The difficulty of this site was that most of what it offered a binder was charged. On the target, a winged helix DNA-binding domain-containing protein from Candidatus Thorarchaeota (possibly just one domain of it), basic side chains projected from the strands, while an adjoining helix mixed lysine and arginine with glutamates. Only a few nonpolar groups lay between them. An antibody Fv had to cover this surface while compensating each charge for the water it displaced.

The target sequence: MGLDGDLLSALVGLMEEDRETMVPTRLSILVYLYFTQNATFPVLQKKLGLTSGNLSSHLRKLEELGLIRISKRFVDLKPTTFAVLTKEGAERVRNQMVRMRELVSMVVNKEPKSEE

The starting Fv: VH: EVQLVESGGGLVKPGGSLKLSCAASGFTFSSYWMSWVRQTPEKRLELVAHIFKSGSLTYYPDTVKGRFTISRDNAKNTLYLQMSSLKSEDTAMYYCTRDGSKKNEFAYWGQGTTLTVSS VL: DIVMTQSHKFMSTSVGDRVSITCKASQDVNNYLAWYQQRPGQSPKLLIYSASNRHTGVPDRFTGSGSGTDFTFTISSVQAEDLAVYYCQQGLGLNDTFGGGTKLEIK

Predicted starting complex, target first:
């Protein structure tokens, strides 16, 4: 049994179409926001265990991609940064998760070549 | 040209259900997010729902979440809003809109269809 | 929810006047702000998106400015057909919200 052409096409598609959002930290931020719609910088930092510089870098990239927006407001008299999921971001996460589910299903439901 | 034509509005008692339709033409329907926006008798505009291009993902504000279902049939160029557990607060003119996912604006609106929830 | 406040519900003006309508957001919405016109008996019509960009076909007497929390919509020389209610709308995330509207009356 060789590799399925559909499986190879799915793998290439993942690398080409989802490259920037398959970064584990960015994926985690997007999935978290998919369910929460927005989150403060401190909440994301705590939940994901990141330094402020690392988190700031990933948020900036996600904003450049149009997948989140950065909003600032005062919470307890302190300026607080919020990451807000955009419509494009929500659509991208959903489509990416669908593609990943399909890929996982191809691998999990098929056996590798039998050895004898 | 872009045309959006709503239908299905009417008078319903509290607790009742109603389904709205919106016929779309003049653009590639499946390429756009679609939304419902309502205007209350007090003339306030309120988002009701968003639906993504494929129909696979939706968004609802808390005021209607769990009671309203947006859907679309891209083969028929038609947007739907299924409403249930209706309240007097749902009385409004309901507009079908073409939603701008990147600019977050409602560039095209239908003429609207009226829902009245009254005992 | 992000609350959008238009402090004046009514404004009265004359043809040829310059008029400005304000909109304040309860939190920073960057430039994700649109303005709509609704003439009597009509559906809302998009005039301004991204705070300052005119939608296709909108006359250049209509302008928008501002960012963050404070936004202004200006008609540089009011025409009779500008009798309408004007709404702002923030689109920062998925829960789009609208201001209460400002009705422009022509003397």
């Amino acid at each position: 049994m060789g590799l399925d052409g559909d499986l190879l096409s799915a793998l290439v598609g993942l690398m080409e179409e989802d490259r920037e959002t398959m970064v584990p930290t960015r994926l985690s931020i997007l999935v978290y926001l998919y369910f929460t719609q927005n989150a403060t910088f401190p909440v994301l930092q705590k939940k994901l265990g990141l330094t402020s510089g690392n988190l700031s870098s990933h948020l900036r990239k996600l904003e450049e991609l149009g997948l989140i927006r950065i909003s600032k407001r005062f919470v307890d008299l302190k300026p607080t940064t919020f990451a807000v999921l955009t419509k494009e971001g929500a659509e991208r996460v959903r489509n990416q998760m669908v593609r990943m589910r399909e890929l996982v299903s191809m691998v999990v439901n098929k056996e590798p070549k039998s050895e004898e | 040209e872009v045309q959006l034509v709503e239908s299905g509005g009417g008078l319903v008692k509290p607790g009742g259900s109603l389904k709205l339709s919106c016929a779309a033409s003049g653009f590639t329907f499946s390429s756009y997010w679609m939304s419902w926006v309502r205007q209350t008798p007090e003339k306030r505009l309120e988002l009701v729902a968003h639906i993504f291009k494929s129909g696979s993902l939706t968004y609802y504000p808390d005021t209607v979440k769990g009671r309203f279902t947006i859907s679309r049939d891209n083969a028929k160029n038609t947007l739907y809003l299924q409403m249930s557990s209706l309240k007097s607060e749902d009385t409004a003119m309901y507009y079908c809109t073409r939603d701008g996912s990147k600019k977050n604006e409602f560039a095209y609106w239908g003429q609207g269809t009226t829902l009245t929830v009254s005992s | 929810d992000i609350v959008m406040t238009q402090s004046h519900k009514f404004m009265s003006t004359s043809v040829g006047d310059r008029v400005s309508i304000t909109c304040k957001a309860s939190q920073d919405v960057n430039n994700y702000l649109a303005w709509y016109q609704q003439r009597p008996g009509q559906s809302p019509k998009l005039l301004i998106y991204s705070a300052s960009n005119r939608h296709t076909g909108v006359p250049d007497r209509f302008t928008g400015s501002g960012s963050g929390t404070d936004f202004t919509f200006t008609i540089s020389s009011v025409q009779a057909e500008d009798l309408a209610v004007y709404y702002c709308q923030q689109g920062l995330g998925l829960n789009d919200t609208f201001g209460g509207g400002t009705k422009l009356e022509i003397k």

All structures and binding effects described here were computational estimates, and only experiments could confirm them. Residues are numbered sequentially along each chain, not by an antibody convention. Each variant was built on, and compared with, the best design up to that point, called the parent.

At the outset, the heavy chain faced mainly the helix carrying target Lys87, Glu91 and Arg94. The light chain lay along the strand bearing target Arg69, Ser71 and Arg73, and its CDR-L3 also reached Lys87.

The first substitution was light-chain Leu92→Trp in CDR-L3. The leucine had rested against target Arg69 and Val84, with its backbone hydrogen-bonded to Arg69. The variant underperformed in silico. It could not be placed reliably on the target, so its contacts were unknown, although an indole may have been hard to accommodate there.

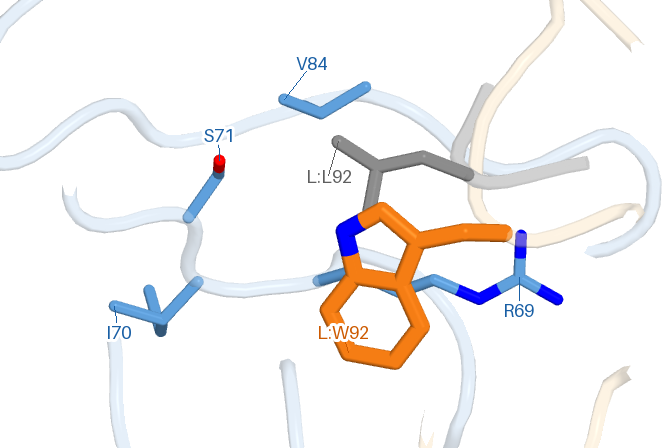
Light-chain Leu92→Trp near target Arg69, Ile70, Ser71 and Val84, with the old side chain in gray, the new one in orange and target residues in blue. Throughout, dashed lines are the polar contacts of just the one model drawn; the text goes by what most predictions agree on, which may be fewer bonds.

Next, light-chain Leu92→Phe and Gly93→Asn were combined with heavy-chain Ser56→Gly. Beside the leucine, Gly93 had grazed target Arg69, Val84, Leu85 and Lys87, while Ser56 in CDR-H2 had brushed Arg94. This combination also underperformed the parent. Its binding mode was uncertain, and no single substitution could be blamed.

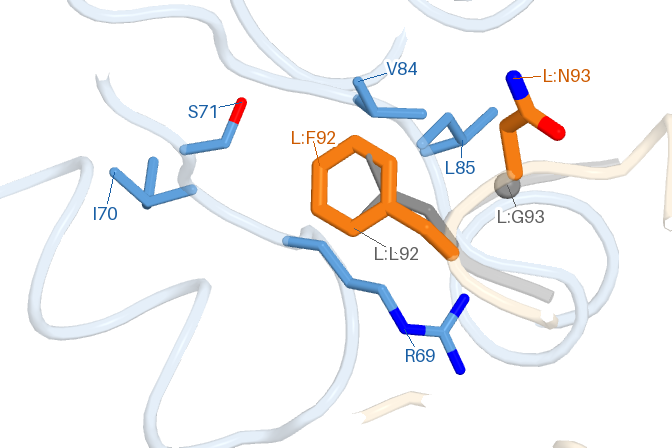
Light-chain Leu92→Phe and Gly93→Asn with target Arg69, Ile70, Ser71, Val84 and Leu85.

Light-chain Gly93→Arg, made alone, put a long cation where the glycine had skimmed those four target residues. The variant underperformed in silico, with no dependable placement. Crowding, repulsion from target Arg69 and Lys87, or the loss of glycine's backbone freedom could each have contributed.

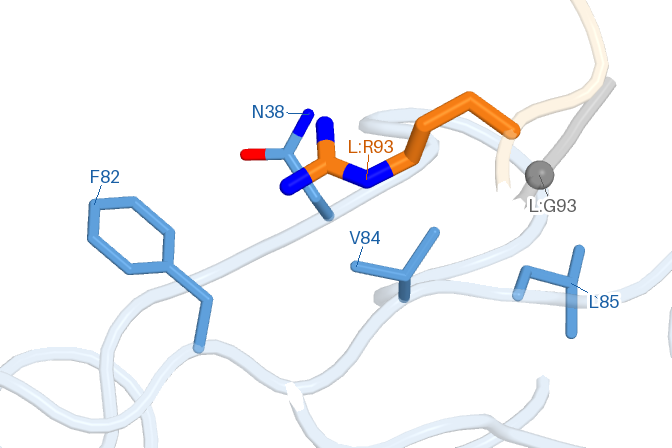
Light-chain Gly93→Arg, overlaid on the parent's pose, with target Asn38, Phe82, Val84 and Leu85.

In CDR-L1, light-chain Gln27→Arg replaced an amide that had hydrogen-bonded to target Ser71 and Arg73 and lain against the latter. The parent outperformed this variant, whose orientation was unresolved. Plausibly, exchanging a hydrogen-bond acceptor for a positive charge suited the neighboring target arginine poorly.

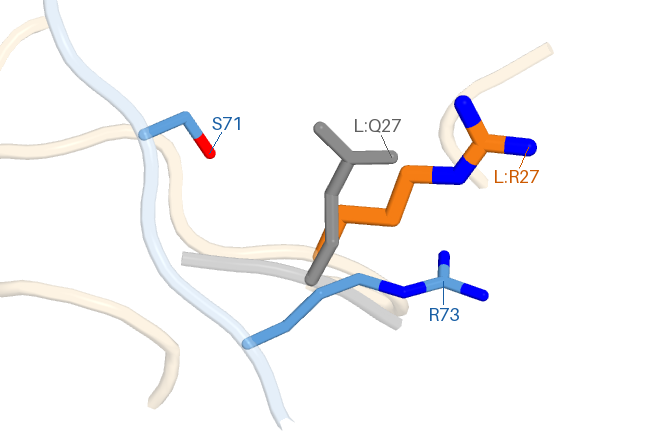
Light-chain Gln27→Arg beside target Ser71 and Arg73.

Light-chain Leu92→Ala shortened the side chain that had covered target Arg69 and Val84. It too underperformed in silico and gave no trustworthy complex. With both a larger and a smaller residue disfavored, leucine's particular fit seemed to matter.

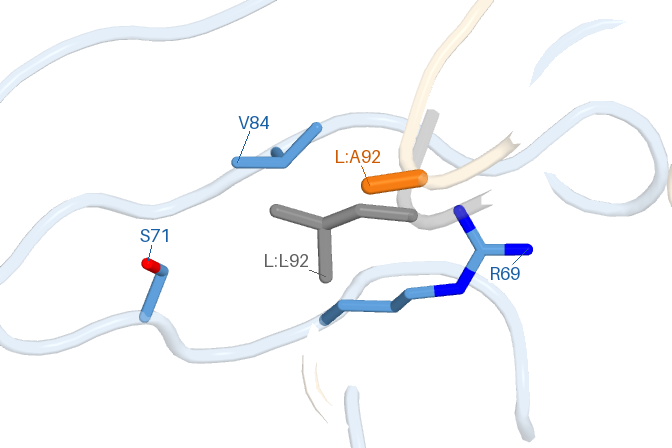
Light-chain Leu92→Ala with target Arg69, Ser71 and Val84.

Another variant joined heavy-chain Tyr59→Leu to light-chain Tyr32→Phe and Gly93→Leu. Tyr59 had leaned on target Gln37, Tyr32 had both contacted and hydrogen-bonded to Arg69, and Gly93 had made only glancing contacts. Together they underperformed, leaving the pose undefined. Losing the Tyr32 hydroxyl and filling the glycine position were both possible costs, but they could not be separated from the heavy-chain change.

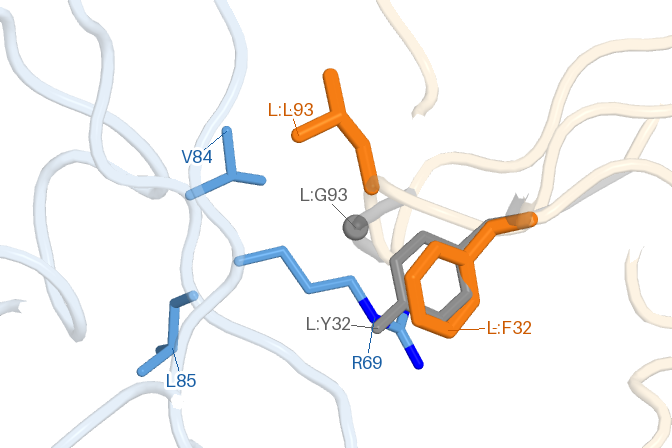
Light-chain Tyr32→Phe and Gly93→Leu, superposed on the parent's pose, with target Arg69, Val84 and Leu85.

Heavy-chain Asp99→Thr came with light-chain Leu92→Ile and Leu94→Gly. Asp99 in CDR-H3 had no persistent partner on the target, whereas Leu92 had met Arg69 and Val84, and Leu94 had flanked Lys87. In silico, the result underperformed the parent. No reliable model emerged, though altering both CDR-L3 leucines may have removed useful nonpolar contact.

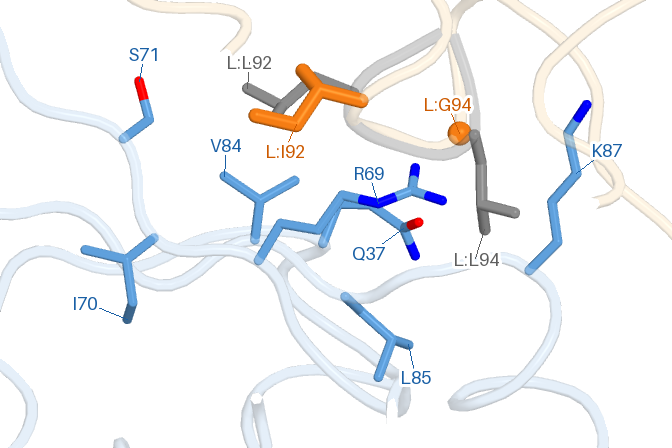
Light-chain Leu92→Ile and Leu94→Gly, laid onto the parent's pose, with target Gln37, Arg69, Val84 and Lys87 among the residues drawn.

Light-chain Gly91→Lys, Leu92→Tyr and Asp96→Ser all fell within CDR-L3. The backbones of Gly91 and Leu92 had hydrogen-bonded to target Arg69, and Asp96 had formed a salt bridge with Lys87. This variant underperformed as well, and its position on the target was unclear. Adding a cation and removing an anion beside two basic target residues was a likely liability, although neither change was isolated.

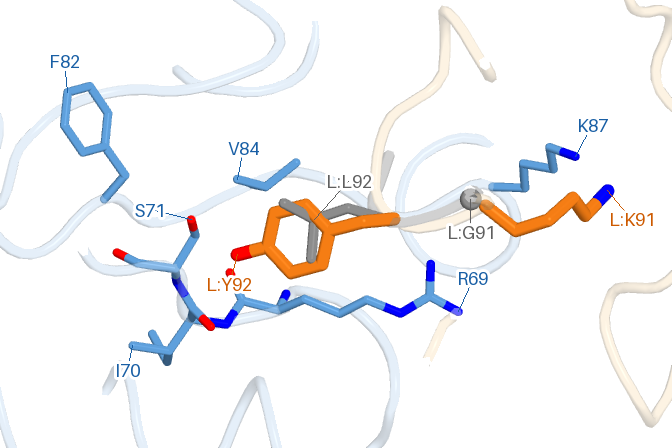
Light-chain Gly91→Lys and Leu92→Tyr with target Arg69, Ile70, Ser71, Phe82, Val84 and Lys87.

Heavy-chain Tyr59→Asn and Ser101→Gly were then tried with light-chain Tyr32→Trp. The tyrosines had engaged target Gln37 and Arg69 respectively, while Ser101 had made no lasting contact. The trio underperformed in silico. Without a credible pose, the cause could not be assigned to either chain.

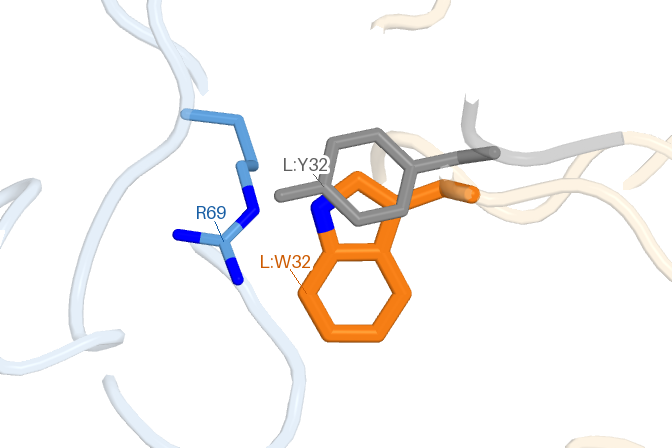
Light-chain Tyr32→Trp next to target Arg69.

Heavy-chain Trp33→Ile changed a CDR-H1 residue that had lain against target Lys87 and Glu91 and hydrogen-bonded to the glutamate. The variant outperformed the starting design in silico by a wide margin and became the parent. Ile33 kept only the Lys87 contact. Heavy-chain Phe52 now reached that lysine too, while light-chain Gln27 lost its hydrogen bond to target Arg73. Perhaps the smaller side chain let the surrounding loops settle around the lysine's aliphatic stem, a benefit that apparently outweighed the lost hydrogen bonds.

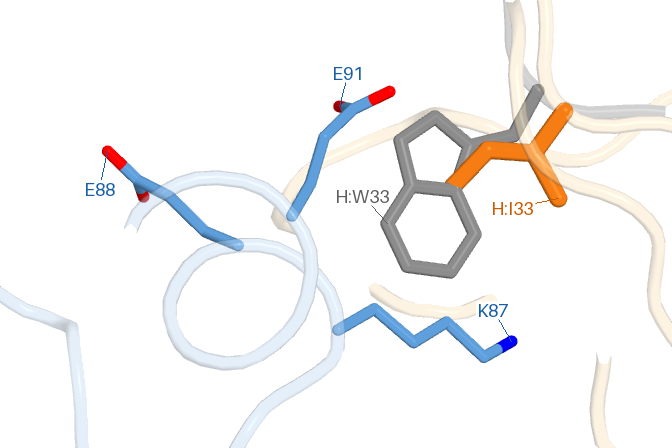
Heavy-chain Trp33→Ile with target Lys87, Glu88 and Glu91.

On this background, light-chain Leu92→Phe was tested alone, again replacing the leucine over target Arg69 and Val84. It underperformed the new parent in silico. Phe92 kept the leucine's interactions and extended to target Ile70 and Ser71. Light-chain Gln27 regained its bond to Arg73, but light-chain Asp28 lost a backbone-to-backbone hydrogen bond with target Lys72. The ring may have nudged CDR-L1 against the strand, and its extra contacts brought no net benefit.

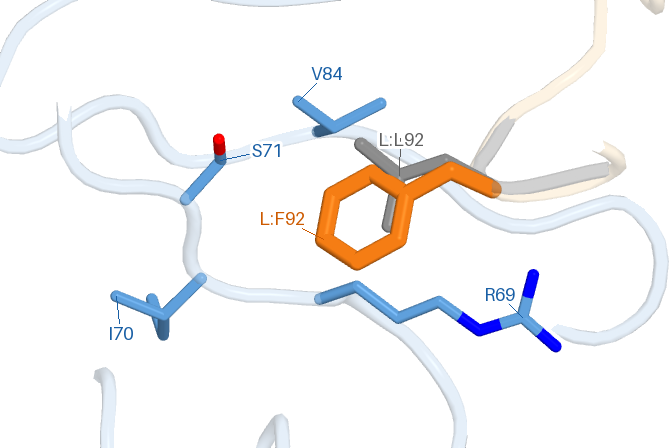
Light-chain Leu92→Phe with target Arg69, Ile70, Ser71 and Val84.

Heavy-chain Lys102→Ser altered a CDR-H3 residue whose backbone had hydrogen-bonded to target Arg69. The variant performed about as well as the parent in silico and was not kept. Ser102 had no stable contact, and its heavy-chain neighbors changed partners: Asn104 bonded to Arg69, Lys103 paired with target Glu88, and Leu57 reached Glu91. Meanwhile heavy-chain Asp99 lost the contact and salt bridge that it made with Lys87 in this parent. The gains and losses appeared to cancel.

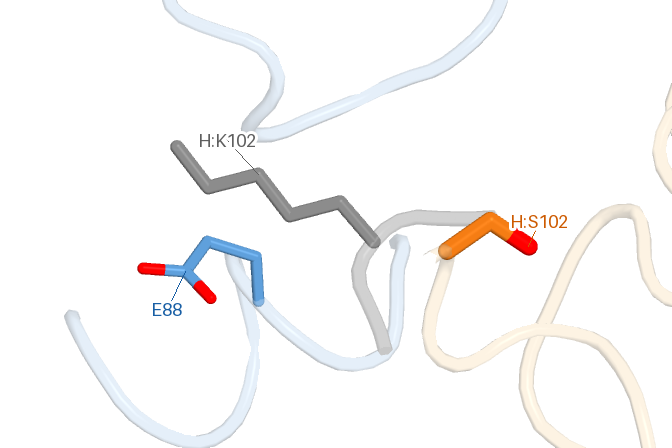
Heavy-chain Lys102→Ser with target Glu88.

Further along CDR-H3, heavy-chain Asn104→Asp introduced a charge where the amide had only brushed target Arg69 and Lys87. This variant outperformed the parent in silico and was carried forward. Asp104 formed a salt bridge with Arg69, the likely source of the gain, since it supplied a countercharge with almost no change in size. New backbone hydrogen bonds also linked heavy-chain Lys53 to target Glu91 and light-chain Gly93 to Lys87, although heavy-chain Asp99 let go of that lysine.

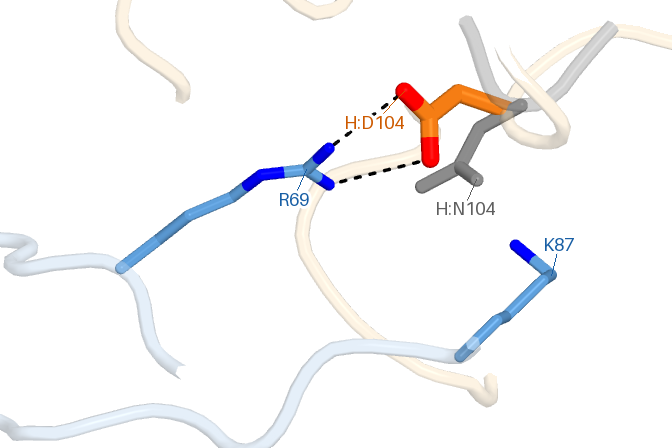
Heavy-chain Asn104→Asp with target Arg69 and Lys87.

Heavy-chain Lys53→Pro and Asp99→Leu were then combined with light-chain Asn30→Gly. Lys53 in CDR-H2 had held target Glu91 through a salt bridge, a backbone hydrogen bond and close contact. Asp99 was by now unengaged, and Asn30 had lightly touched target Arg69 and Ile70. The combination outperformed in silico and became the parent. Pro53 retained only marginal contact with Glu91 and Gly30 had no steady partner, but Leu99 and heavy-chain Lys103 both came to rest against target Lys87. Replacing an unpaired carboxylate with nonpolar cover for the lysine may have helped, but the credit belonged to the three substitutions together.

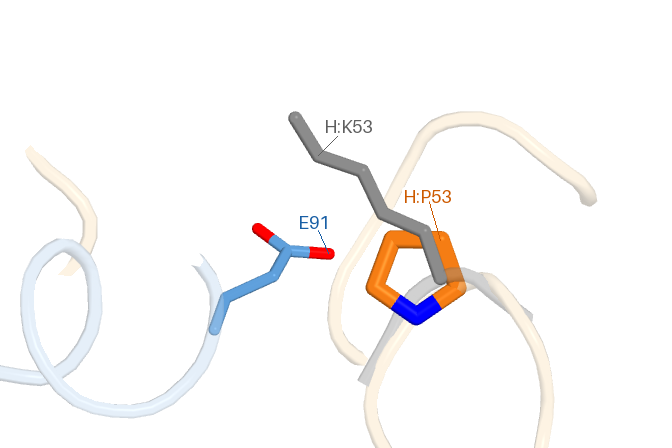
Heavy-chain Lys53→Pro beside target Glu91.

Heavy-chain Leu57→Phe enlarged a CDR-H2 residue that had nestled among target Tyr34, Ala90, Glu91 and Arg94. The variant underperformed in silico. Phe57 kept the other contacts but lost Glu91, suggesting that a flat ring followed this helical surface less well than a branched side chain.

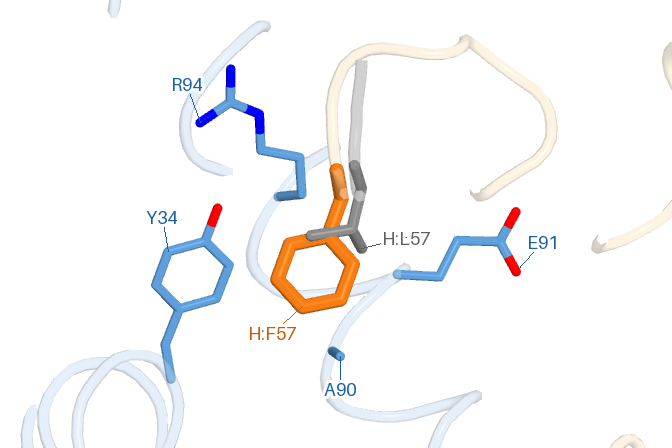
Heavy-chain Leu57→Phe with target Tyr34, Ala90, Glu91 and Arg94.

The best design overall therefore carried heavy-chain Trp33→Ile, Lys53→Pro, Asp99→Leu and Asn104→Asp, together with light-chain Asn30→Gly. It far outperformed the start in silico, and its interface was predicted with confidence.

Its sequence: VH: EVQLVESGGGLVKPGGSLKLSCAASGFTFSSYIMSWVRQTPEKRLELVAHIFPSGSLTYYPDTVKGRFTISRDNAKNTLYLQMSSLKSEDTAMYYCTRLGSKKDEFAYWGQGTTLTVSS VL: DIVMTQSHKFMSTSVGDRVSITCKASQDVGNYLAWYQQRPGQSPKLLIYSASNRHTGVPDRFTGSGSGTDFTFTISSVQAEDLAVYYCQQGLGLNDTFGGGTKLEIK

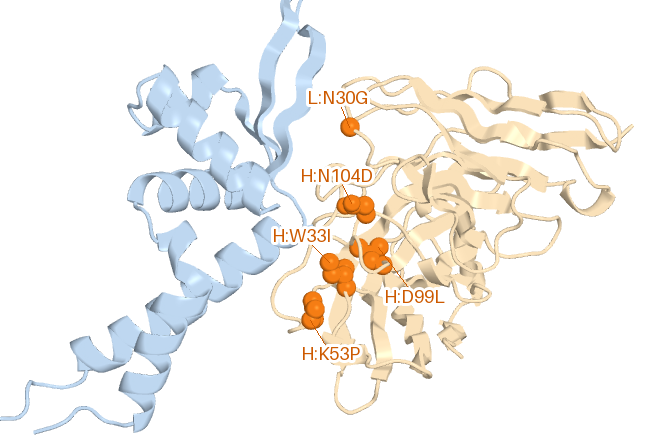
The whole final complex, with the target in pale blue, the binder in pale orange and side chains that differ from the start as orange spheres.

The predictions favored a binder organized around target Lys87 and Arg69. Lys87 was best served by cover for its stem and a carboxylate for its tip. Heavy-chain Ile33, His50, Phe52 and Leu99 and light-chain Leu94 surrounded it, and light-chain Asp96 supplied the charge. Arg69 favored an acid at heavy-chain 104, alongside light-chain Tyr32 and the backbone of light-chain Gly91 and Leu92. Positive charge found a place opposite target Glu88 and Glu91, both of which paired with heavy-chain Lys103 in the final model. At the margins, light-chain Gln27 and Asp28 hydrogen-bonded to the target strand, and heavy-chain Tyr59 met target Gln37.

Where nonpolar contact was needed, the predictions preferred medium-sized aliphatic residues: isoleucine at heavy-chain 33, and leucine at heavy-chain 57 and light-chain 92. They argued against large rings at those positions, against trimming light-chain Leu92 to alanine, and against arginine at light-chain 27 or 93 near the target's basic residues. Every variant that replaced light-chain Gly93 underperformed, so glycine remained the favored choice there.